User: The target is endoribonuclease YbeY from a Patescibacteria group bacterium, possibly one domain of it, and the binder is a nanobody, numbered sequentially along the chain.
Target sequence: MISIEVMNLTKQKIAEKDVMLTIKKIIKKLRQKKGFSFLKTVDLSIAFIGEGEMKKINKKYRKINKPTDELSFLLSKTKTKLSGEILLCPTIINQKNYSLLTTHYSLKLNYLLAHAFLHLCGFDHKTNKQYKVMEKIAKKLY
Starting nanobody: QVQLQESGGGLVQAGGSLRLSCAASGSILVVYDAGWYRQAPGKQREFVAISEGRTTRYAGSVKGRFTISRDNAKNTVYLQMNSLEPEDTAVYYCNVEKFSKQYWGQGTQVTVSA

Co-folded model of the target and the binder:
């Protein structure tokens, strides 16, 4: 079962239906791969928040006193269930260039949704090798 | 929308213990602050305990006797109250703050008899 809540707490226009479809597509694709049995049940919250709120949360949970584009918070990961929250800041996303080939906001958002969800799944990019593995998987999700 | 429902209040003798629960409906998963406040008859509502990120804080009058905790998987916040005194008699209110919005429960009565 996939249970997803998408919330927009900003004044910016967000295509919440498209976000919902994209994240469901990502989860369904990952479910088909070996090692993802923990995605049998998914309980996920995705919230779009402003710079001020993102800065406050980033300081409280990461000790970094500035806004960021994305924060992921794992609640639980069992053999059959993943639960967590993804927080997104549209203003910061709009300012960043994740690909030299496009500045389209929707493509930036899809990229970030895939990466945020992989982070919840336990993927990491602390090293260049880890980054390349995560990017290879993410490109096939959206 | 978050809605909060307290439970676990009641009548207890001095020296006893109670555990209050605050069940949240709606998604509050991980990122929120949660607290307990209390109000005795004819007095102002006062702070009891709060959980903020990885930090907890307590009013001096309850420190060492009360413990706030959270079970995020159950969307529930707890207040374990030990070594209860008659002065702890009050209506206890749960508070949640998420994304700069505050939510309050309806309160649960705790009565401590001598």
């Amino acid at each position: 079962m996939i249970s997803i809540e998408v919330m927009n707490l900003t004044k910016q226009k967000i295509a919440e239906k498209d976000v919902m479809l994209t994240i469901k597509k990502i989860i369904k694709k990952l479910r088909q791969k070996k090692g993802f049995s923990f995605l049998k049940t998914v309980d996920l919250s995705i919230a779009f928040i402003g710079e001020g709120e993102m800065k406050k949360i980033n300081k409280k949970y990461r000790k970094i006193n500035k806004p960021t584009d994305e924060l992921s918070f794992l609640l639980s990961k069992t053999k059959t269930k993943l639960s967590g929250e993804i927080l997104l800041c549209p203003t910061i996303i709009n300012q960043k260039n994740y690909s030299l080939l496009t500045t389209h906001y929707s493509l930036k958002l899809n990229y970030l949704l895939a990466h945020a969800f992989l982070h919840l799944c336990g993927f990491d990019h602390k090293t260049n090798k880890q980054y390349k593995v995560m990017e290879k998987i993410a490109k096939k999700l959206y | 929308q978050v809605q909060l429902q307290e439970s676990g209040g009641g009548l207890v003798q001095a020296g006893g213990s109670l555990r209050l629960s605050c069940a949240a409906s709606g998604s509050i998963l991980v990122v929120y602050d949660a607290g307990w406040y209390r109000q005795a008859p004819g007095k102002q509502r006062e702070f009891v305990a709060i959980s903020e990120g990885r930090t907890t804080r307590y009013a001096g009058s309850v420190k060492g006797r009360f413990t706030i905790s959270r079970d995020n998987a159950k969307n529930t916040v707890y207040l374990q109250m030990n070594s209860l005194e008659p002065e702890d008699t009050a209506v206890y209110y749960c508070n949640v703050e998420k994304f700069s919005k505050q939510y309050w429960g309806q309160g649960t009565q705790v009565t401590v008899s001598a």
Every structure and every binding outcome discussed here is computed, not measured. The first mutation is Y32V, in CDR1. Tyr32 only grazes the target's Tyr61. Would ordering Y32V give me a better predicted binder than I have now?

Expert: No, a much worse one, by prediction. Val32 also just grazes the target's Tyr61, while neighbouring Val30 loses its backbone hydrogen bond to the target's Glu85. That loss may contribute, but the contacts don't fully explain so large a drop. The parent stays as it was.

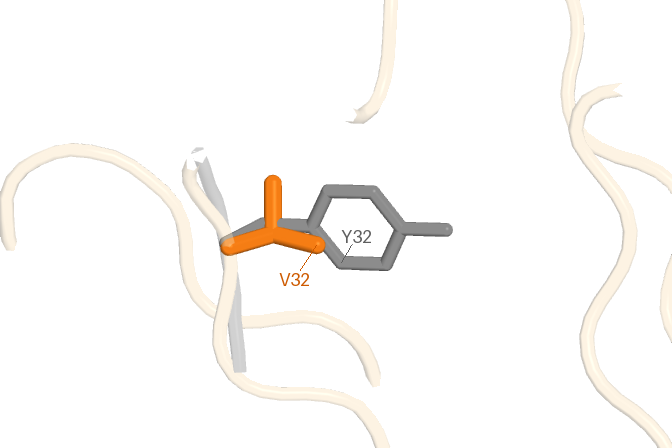
Close-up of Y32V in CDR1, old side chain gray and new one orange, with no target residue (blue in these views) near enough to be drawn. Each close-up shows one of several predicted models, with close polar atoms joined by dashes; the discussion ignores those that don't recur across predictions.

User: Next is V31F, also in CDR1. Val31 sits against the target's Ile57, Tyr61, Phe73 and Leu87, and its backbone hydrogen-bonds to Glu85. Does V31F strengthen or weaken the modelled complex?

Expert: It weakens it, by a plain margin, so the parent is kept. Phe31 holds all those contacts and adds Leu71, Ser72 and the side of Glu85. Binder Arg54 also moves away from the target's Lys63, easing a clash of like charges. More contact does not mean a better prediction here; perhaps the bulky ring is too large for a spot that valine already fills.

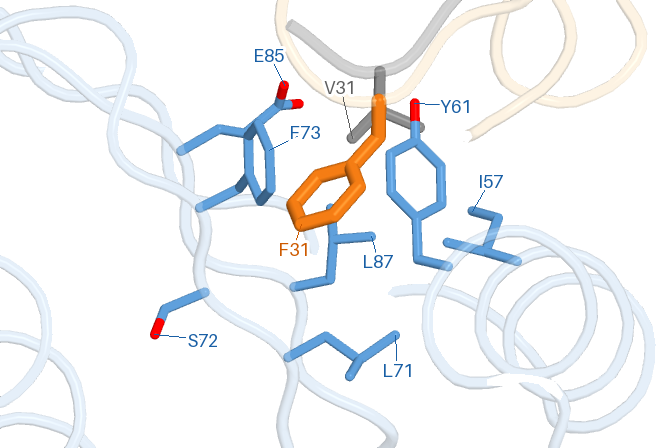
Close-up of V31F beside the target's Ile57, Tyr61, Leu71, Ser72, Phe73, Glu85 and Leu87.

User: Round three is S27I, at the start of CDR1, where Ser27 lightly touches the target's Glu5. Up, down, or flat: predicted binding after S27I?

Expert: Down, and by a lot. The model no longer settles on a binding arrangement it can trust, so there are no new contacts to read. A likely factor is that isoleucine is greasy and offers nothing to the negative charge of Glu5. The parent is unchanged.

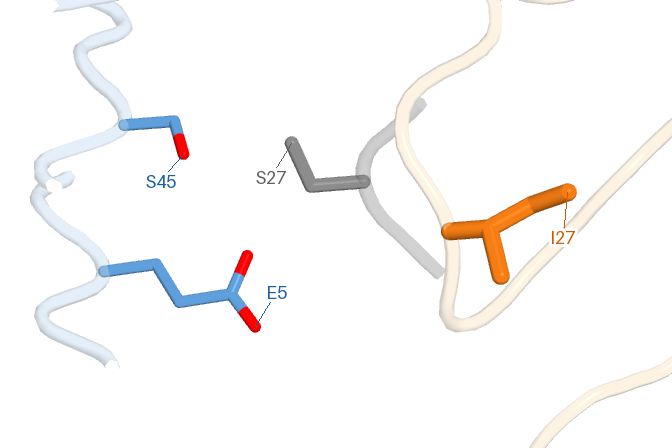
Close-up of S27I, laid onto the earlier design's pose, with the target's Glu5 and Ser45.

User: Now two mutations together, S27R/R54M. Ser27 is the residue just discussed; Arg54, in CDR2, lies near the target's Lys63, positive facing positive. Does S27R/R54M disrupt the binder's predicted association with the target?

Expert: No, association is predicted to be promoted, by a plain margin, and this double mutant becomes the parent. Arg27 forms salt bridges with the target's Glu5 and Asp43 and a hydrogen bond to Ser3. Met54 lightly touches Lys60 and Tyr61, and the backbone of Val30 gains a hydrogen bond to Tyr61. Both changes make sense as charge repairs, one adding attraction and the other removing repulsion, but this round can't divide the credit.

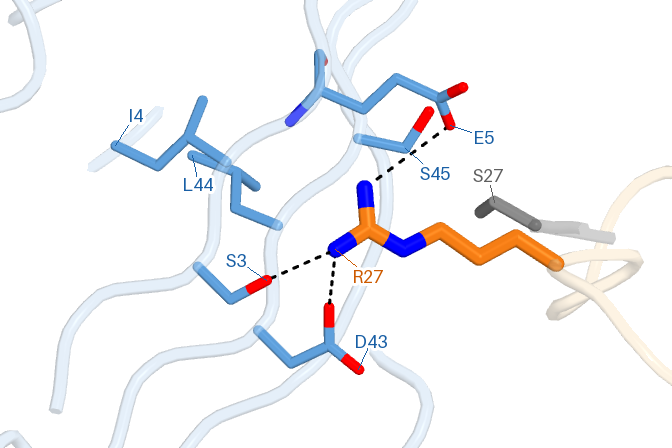
Close-up of S27R with the target's Ser3, Ile4, Glu5, Asp43, Leu44 and Ser45.

User: With Arg27 now reaching Ser3, Glu5 and Asp43 on the target, consider R27Y. Does it leave the predicted affinity of the binder intact?

Expert: No, predicted affinity drops sharply. Tyr27 rests against the target's Glu5 and Met7, but both salt bridges are gone, as is Val30's backbone hydrogen bond to Tyr61. The probable reason is lost charge: tyrosine has none with which to answer two acidic residues. Arg27 stays in the parent.

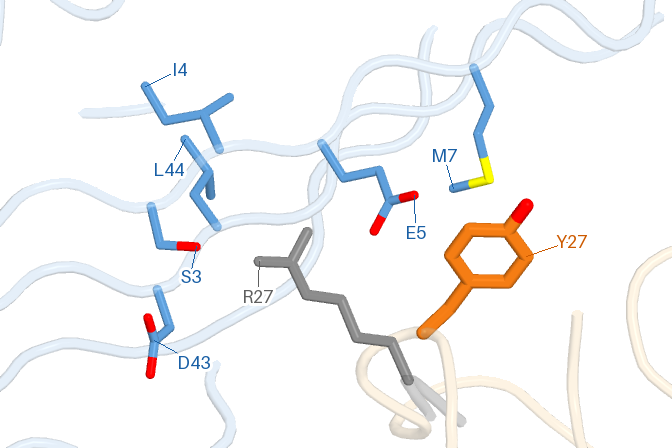
Close-up of R27Y with the target's Ser3, Ile4, Glu5, Met7, Asp43 and Leu44.

User: Two positions along in CDR1, Leu29 leans on the target's Glu85. Would ordering L29Y give me a better predicted binder than I have now?

Expert: Yes, a better one, by a plain margin in the prediction, and L29Y joins the parent. Tyr29 hydrogen-bonds to the target's Asp43 and lies along Asp43, Ser45, Gly84 and Glu85. There is a price: Arg27 lets go of Ser3 and Glu5, though it keeps its salt bridge to Asp43. A broad aromatic ring with a polar end probably suits this mixed surface better than leucine does.

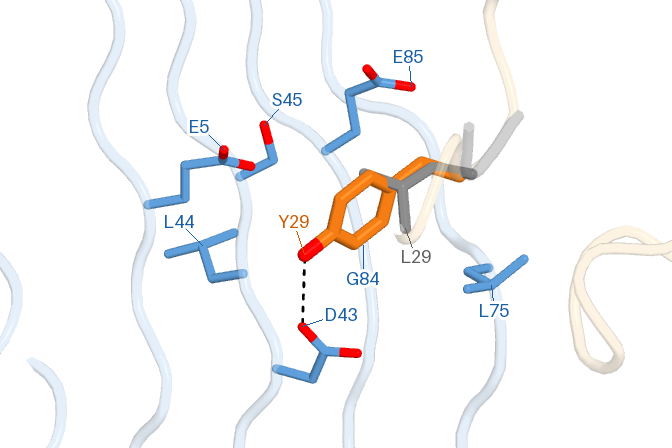
Close-up of L29Y with the target's Glu5, Asp43, Leu44, Ser45, Leu75, Gly84 and Glu85.

User: Moving to CDR3, Lys98 makes a salt bridge with the target's Glu85. Does K98N strengthen or weaken the modelled complex?

Expert: It weakens it severely, and the parent stands. The prediction offers no dependable pose for Asn98. Asparagine is polar but uncharged, so it cannot replace the salt bridge, which is the likeliest cause.

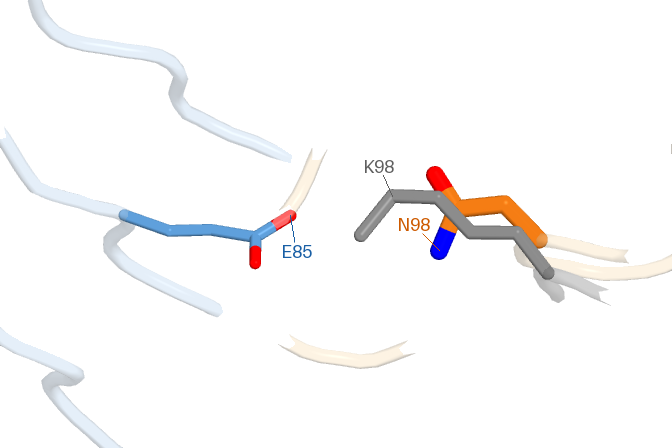
Close-up of K98N with the target's Glu85.

User: Ser100, also in CDR3, hydrogen-bonds to the target's Glu53. Up, down, or flat: predicted binding after S100N?

Expert: Flat. Asn100 makes only slight contact with the target's Glu53 and Lys56, without the hydrogen bond, and neighbouring Phe99 loses touch with Ile57. Since the prediction hardly moves, the serine's hydrogen bond probably contributes little. The parent is retained.

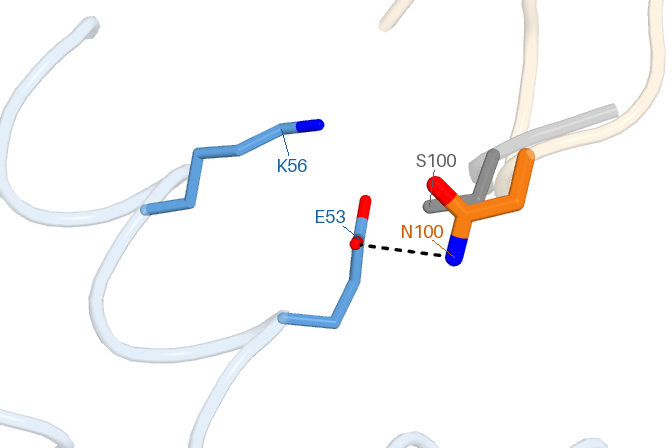
Close-up of S100N with the target's Glu53 and Lys56.

User: The next pair is G53L/F99L. Gly53, in CDR2, brushes the target's Lys60 and Tyr61; Phe99, in CDR3, is surrounded by Leu9, Ala47, Ile49, Ile57 and Leu87. Does G53L/F99L disrupt the predicted association?

Expert: Yes, association is predicted to be badly disrupted, so neither mutation is kept. Leu53 gains contact with the target's Tyr61, but Leu99 keeps only Leu9 and Ile49. The backbones of Val30 and Tyr32 also lose their hydrogen bonds to Tyr61. Leucine's smaller side chain may fill the greasy pocket less well than phenylalanine, though the pair can't show which mutation does the harm.

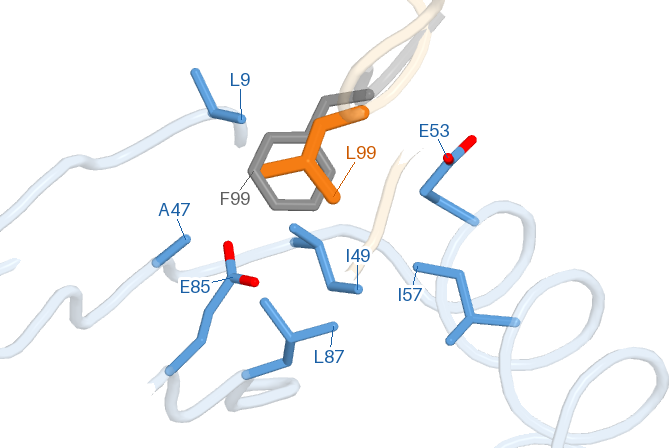
Close-up of F99L with the target's Leu9, Ala47, Ile49, Glu53, Ile57, Glu85 and Leu87.

User: Back in CDR1, Y29H/Y32Q changes two tyrosines. Tyr29 hydrogen-bonds to the target's Asp43 and lies along Ser45, Gly84 and Glu85; Tyr32's backbone hydrogen-bonds to Tyr61. Does the predicted affinity stay intact?

Expert: No, it falls steeply, and the parent keeps both tyrosines. Neither new residue has a reliably modelled position. Two large aromatic side chains are replaced by smaller, more polar ones, which may be the trouble, but the two effects can't be separated.

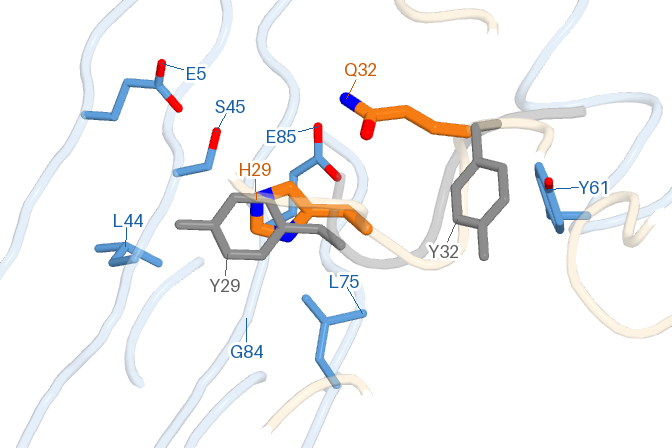
Close-up of Y29H/Y32Q with the target's Glu5, Leu44, Ser45, Tyr61, Leu75, Gly84 and Glu85.

User: Y29S/S100K pairs the same Tyr29 with Ser100, the partner of the target's Glu53. Would ordering it give me a better predicted binder than the parent?

Expert: No, a worse one, by a plain margin in the prediction. Ser29 keeps only Glu85, now through a hydrogen bond, and gives up Asp43, Ser45 and Gly84. Lys100 barely meets Glu53 despite its opposite charge, while Arg27 regains its salt bridge to Glu5. The shrunken contact at position 29 is a plausible cause, but the mutations were not tried separately. The parent carries on.

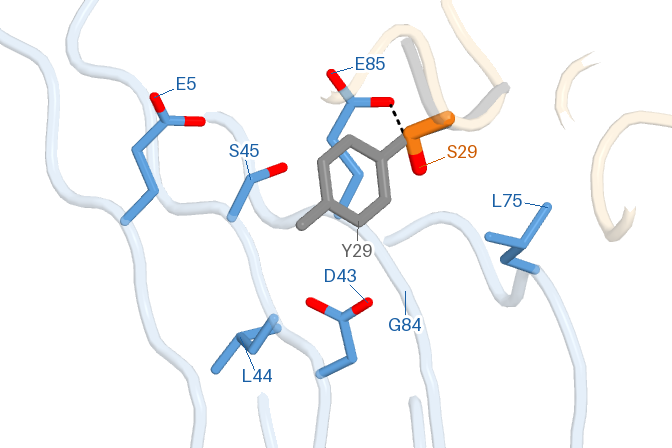
Close-up of Y29S with the target's Glu5, Asp43, Leu44, Ser45, Leu75, Gly84 and Glu85.

User: Then I28N/F99Y. Ile28, in CDR1, just touches the target's Glu85, and Phe99 occupies its pocket of Leu9, Ala47, Ile49, Ile57 and Leu87. Does I28N/F99Y strengthen or weaken the modelled complex?

Expert: It weakens it greatly, and the parent remains. Yet Tyr99 keeps every pocket contact and adds a hydrogen bond to the target's Glu85, Asn28 reaches Leu75, and Arg27 recovers Ser3 and Glu5. Against that, Tyr29 loses Asp43 and Ser45. That loss may matter, but the contacts alone don't account for the size of the fall, and the pair leaves the blame open.

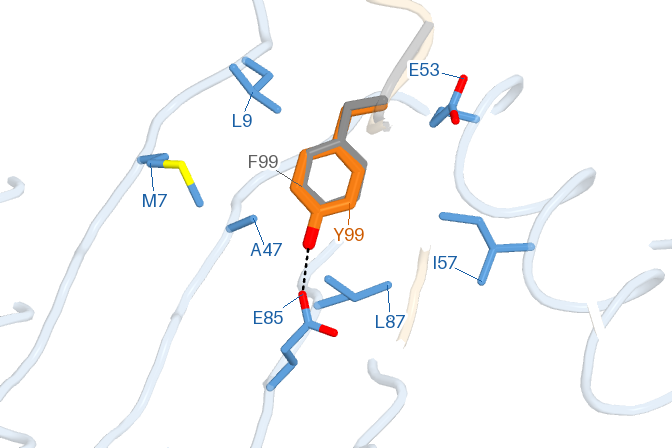
Close-up of F99Y with the target's Met7, Leu9, Ala47, Glu53, Ile57, Glu85 and Leu87.

User: G53E takes Gly53 in CDR2 on its own, near the target's Lys60 and Tyr61. Up, down, or flat in predicted binding?

Expert: Down, by a large margin. Glu53 does press on the target's Lys60 and Tyr61, but no salt bridge to the lysine appears, and Val31 loses contact with Leu87. Those changes look too small to explain the result. One possibility is that a bulky side chain is poorly tolerated where glycine had none. The parent keeps Gly53.

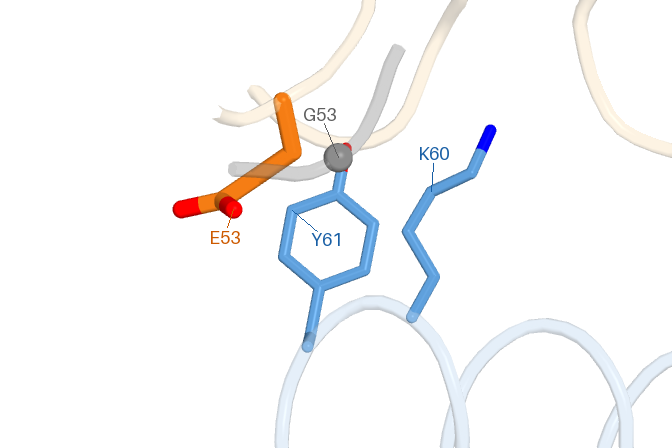
Close-up of G53E with the target's Lys60 and Tyr61.

User: Y29W swaps one large aromatic for another at the position facing the target's Asp43, Ser45, Gly84 and Glu85. Does it disrupt the predicted association?

Expert: No, association is predicted to be essentially unaffected, so the parent is retained. Trp29 loses the hydrogen bond to the target's Asp43 but spreads wider, adding Glu5, Leu44 and Leu75. Ser100 gains a hydrogen bond to Lys56, while Tyr32's backbone loses its bond to Tyr61. Broad aromatic contact may make up for the missing hydrogen bond.

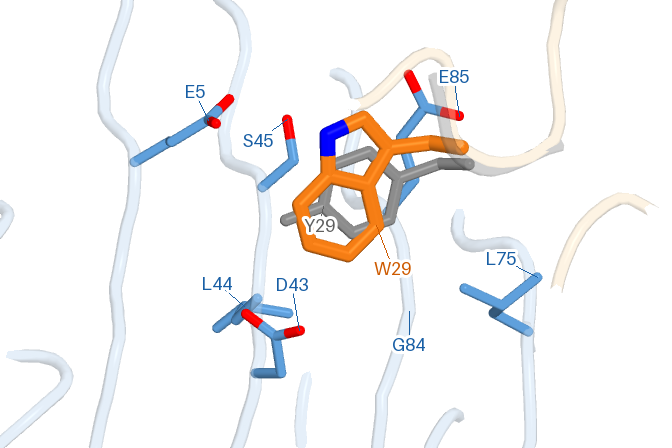
Close-up of Y29W with the target's Glu5, Asp43, Leu44, Ser45, Leu75, Gly84 and Glu85.

User: V31L/S100E combines Val31, set among the target's Ile57, Tyr61, Phe73, Glu85 and Leu87, with Ser100 beside Glu53. Does it leave predicted affinity intact?

Expert: No, predicted affinity drops heavily. Leu31 loses Ile57, and Glu100 brings a negative charge up to the target's negative Glu53. The backbones of Val30 and Tyr32 lose their hydrogen bonds to Tyr61, and Phe99 loses Ile49. Repulsion at Glu53 is a reasonable suspect, though the leucine could share the blame. The parent is unchanged.

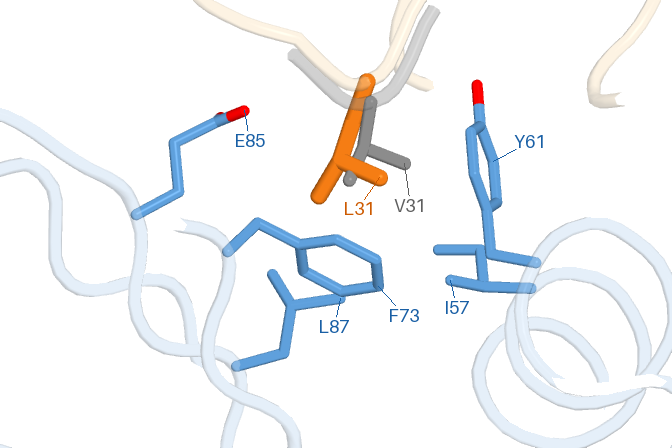
Close-up of V31L with the target's Ile57, Tyr61, Phe73, Glu85 and Leu87.

User: Which design is the overall best, then?

Expert: The parent carrying S27R, R54M and L29Y, which is predicted to bind far better than the starting nanobody.
Best design: QVQLQESGGGLVQAGGSLRLSCAASGRIYVVYDAGWYRQAPGKQREFVAISEGMTTRYAGSVKGRFTISRDNAKNTVYLQMNSLEPEDTAVYYCNVEKFSKQYWGQGTQVTVSA

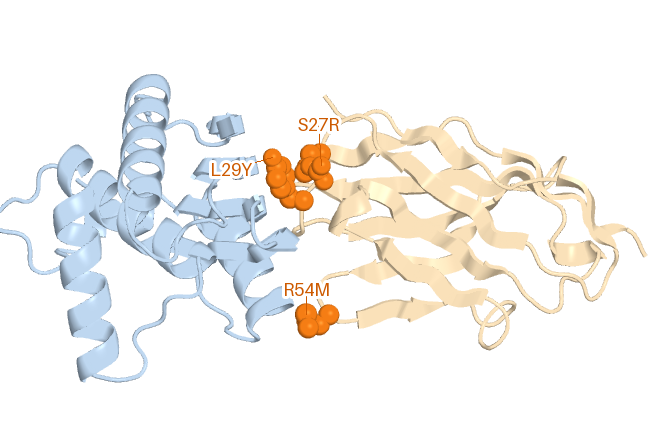
The whole modelled complex, target pale blue and nanobody pale orange, with the side chains at positions 27, 29 and 54 as orange spheres.

User: What does this target want from a binder?

Expert: The predictions favor charge matched to charge around a greasy centre. Position 27 calls for a positive side chain facing the target's Glu5 and Asp43: arginine is far ahead of tyrosine, and isoleucine also fails on the starting design. Position 98 wants its lysine for Glu85. Asp33, never varied, pairs with Lys60 and looks worth keeping.

Position 29 favors a large aromatic. Tyrosine beats leucine and tryptophan matches it, while serine and histidine appear only in losing pairs. In the centre, Val31 and Phe99 fill greasy pockets. Phenylalanine at 31 is worse, and leucine there, like leucine or tyrosine at 99, is seen only in losing pairs. Tyr32 should stay, since valine costs a great deal for reasons the contacts don't fully show.

At 53, glycine is the safe choice. Methionine at 54 removes a positive charge near Lys63, but its own share of the gain is unknown. Position 100 tolerates serine or asparagine; a negative charge facing Glu53 is best avoided, though it was tried only alongside V31L. Above all, extra contacts are no guarantee: several mutations that add them are still predicted to bind worse.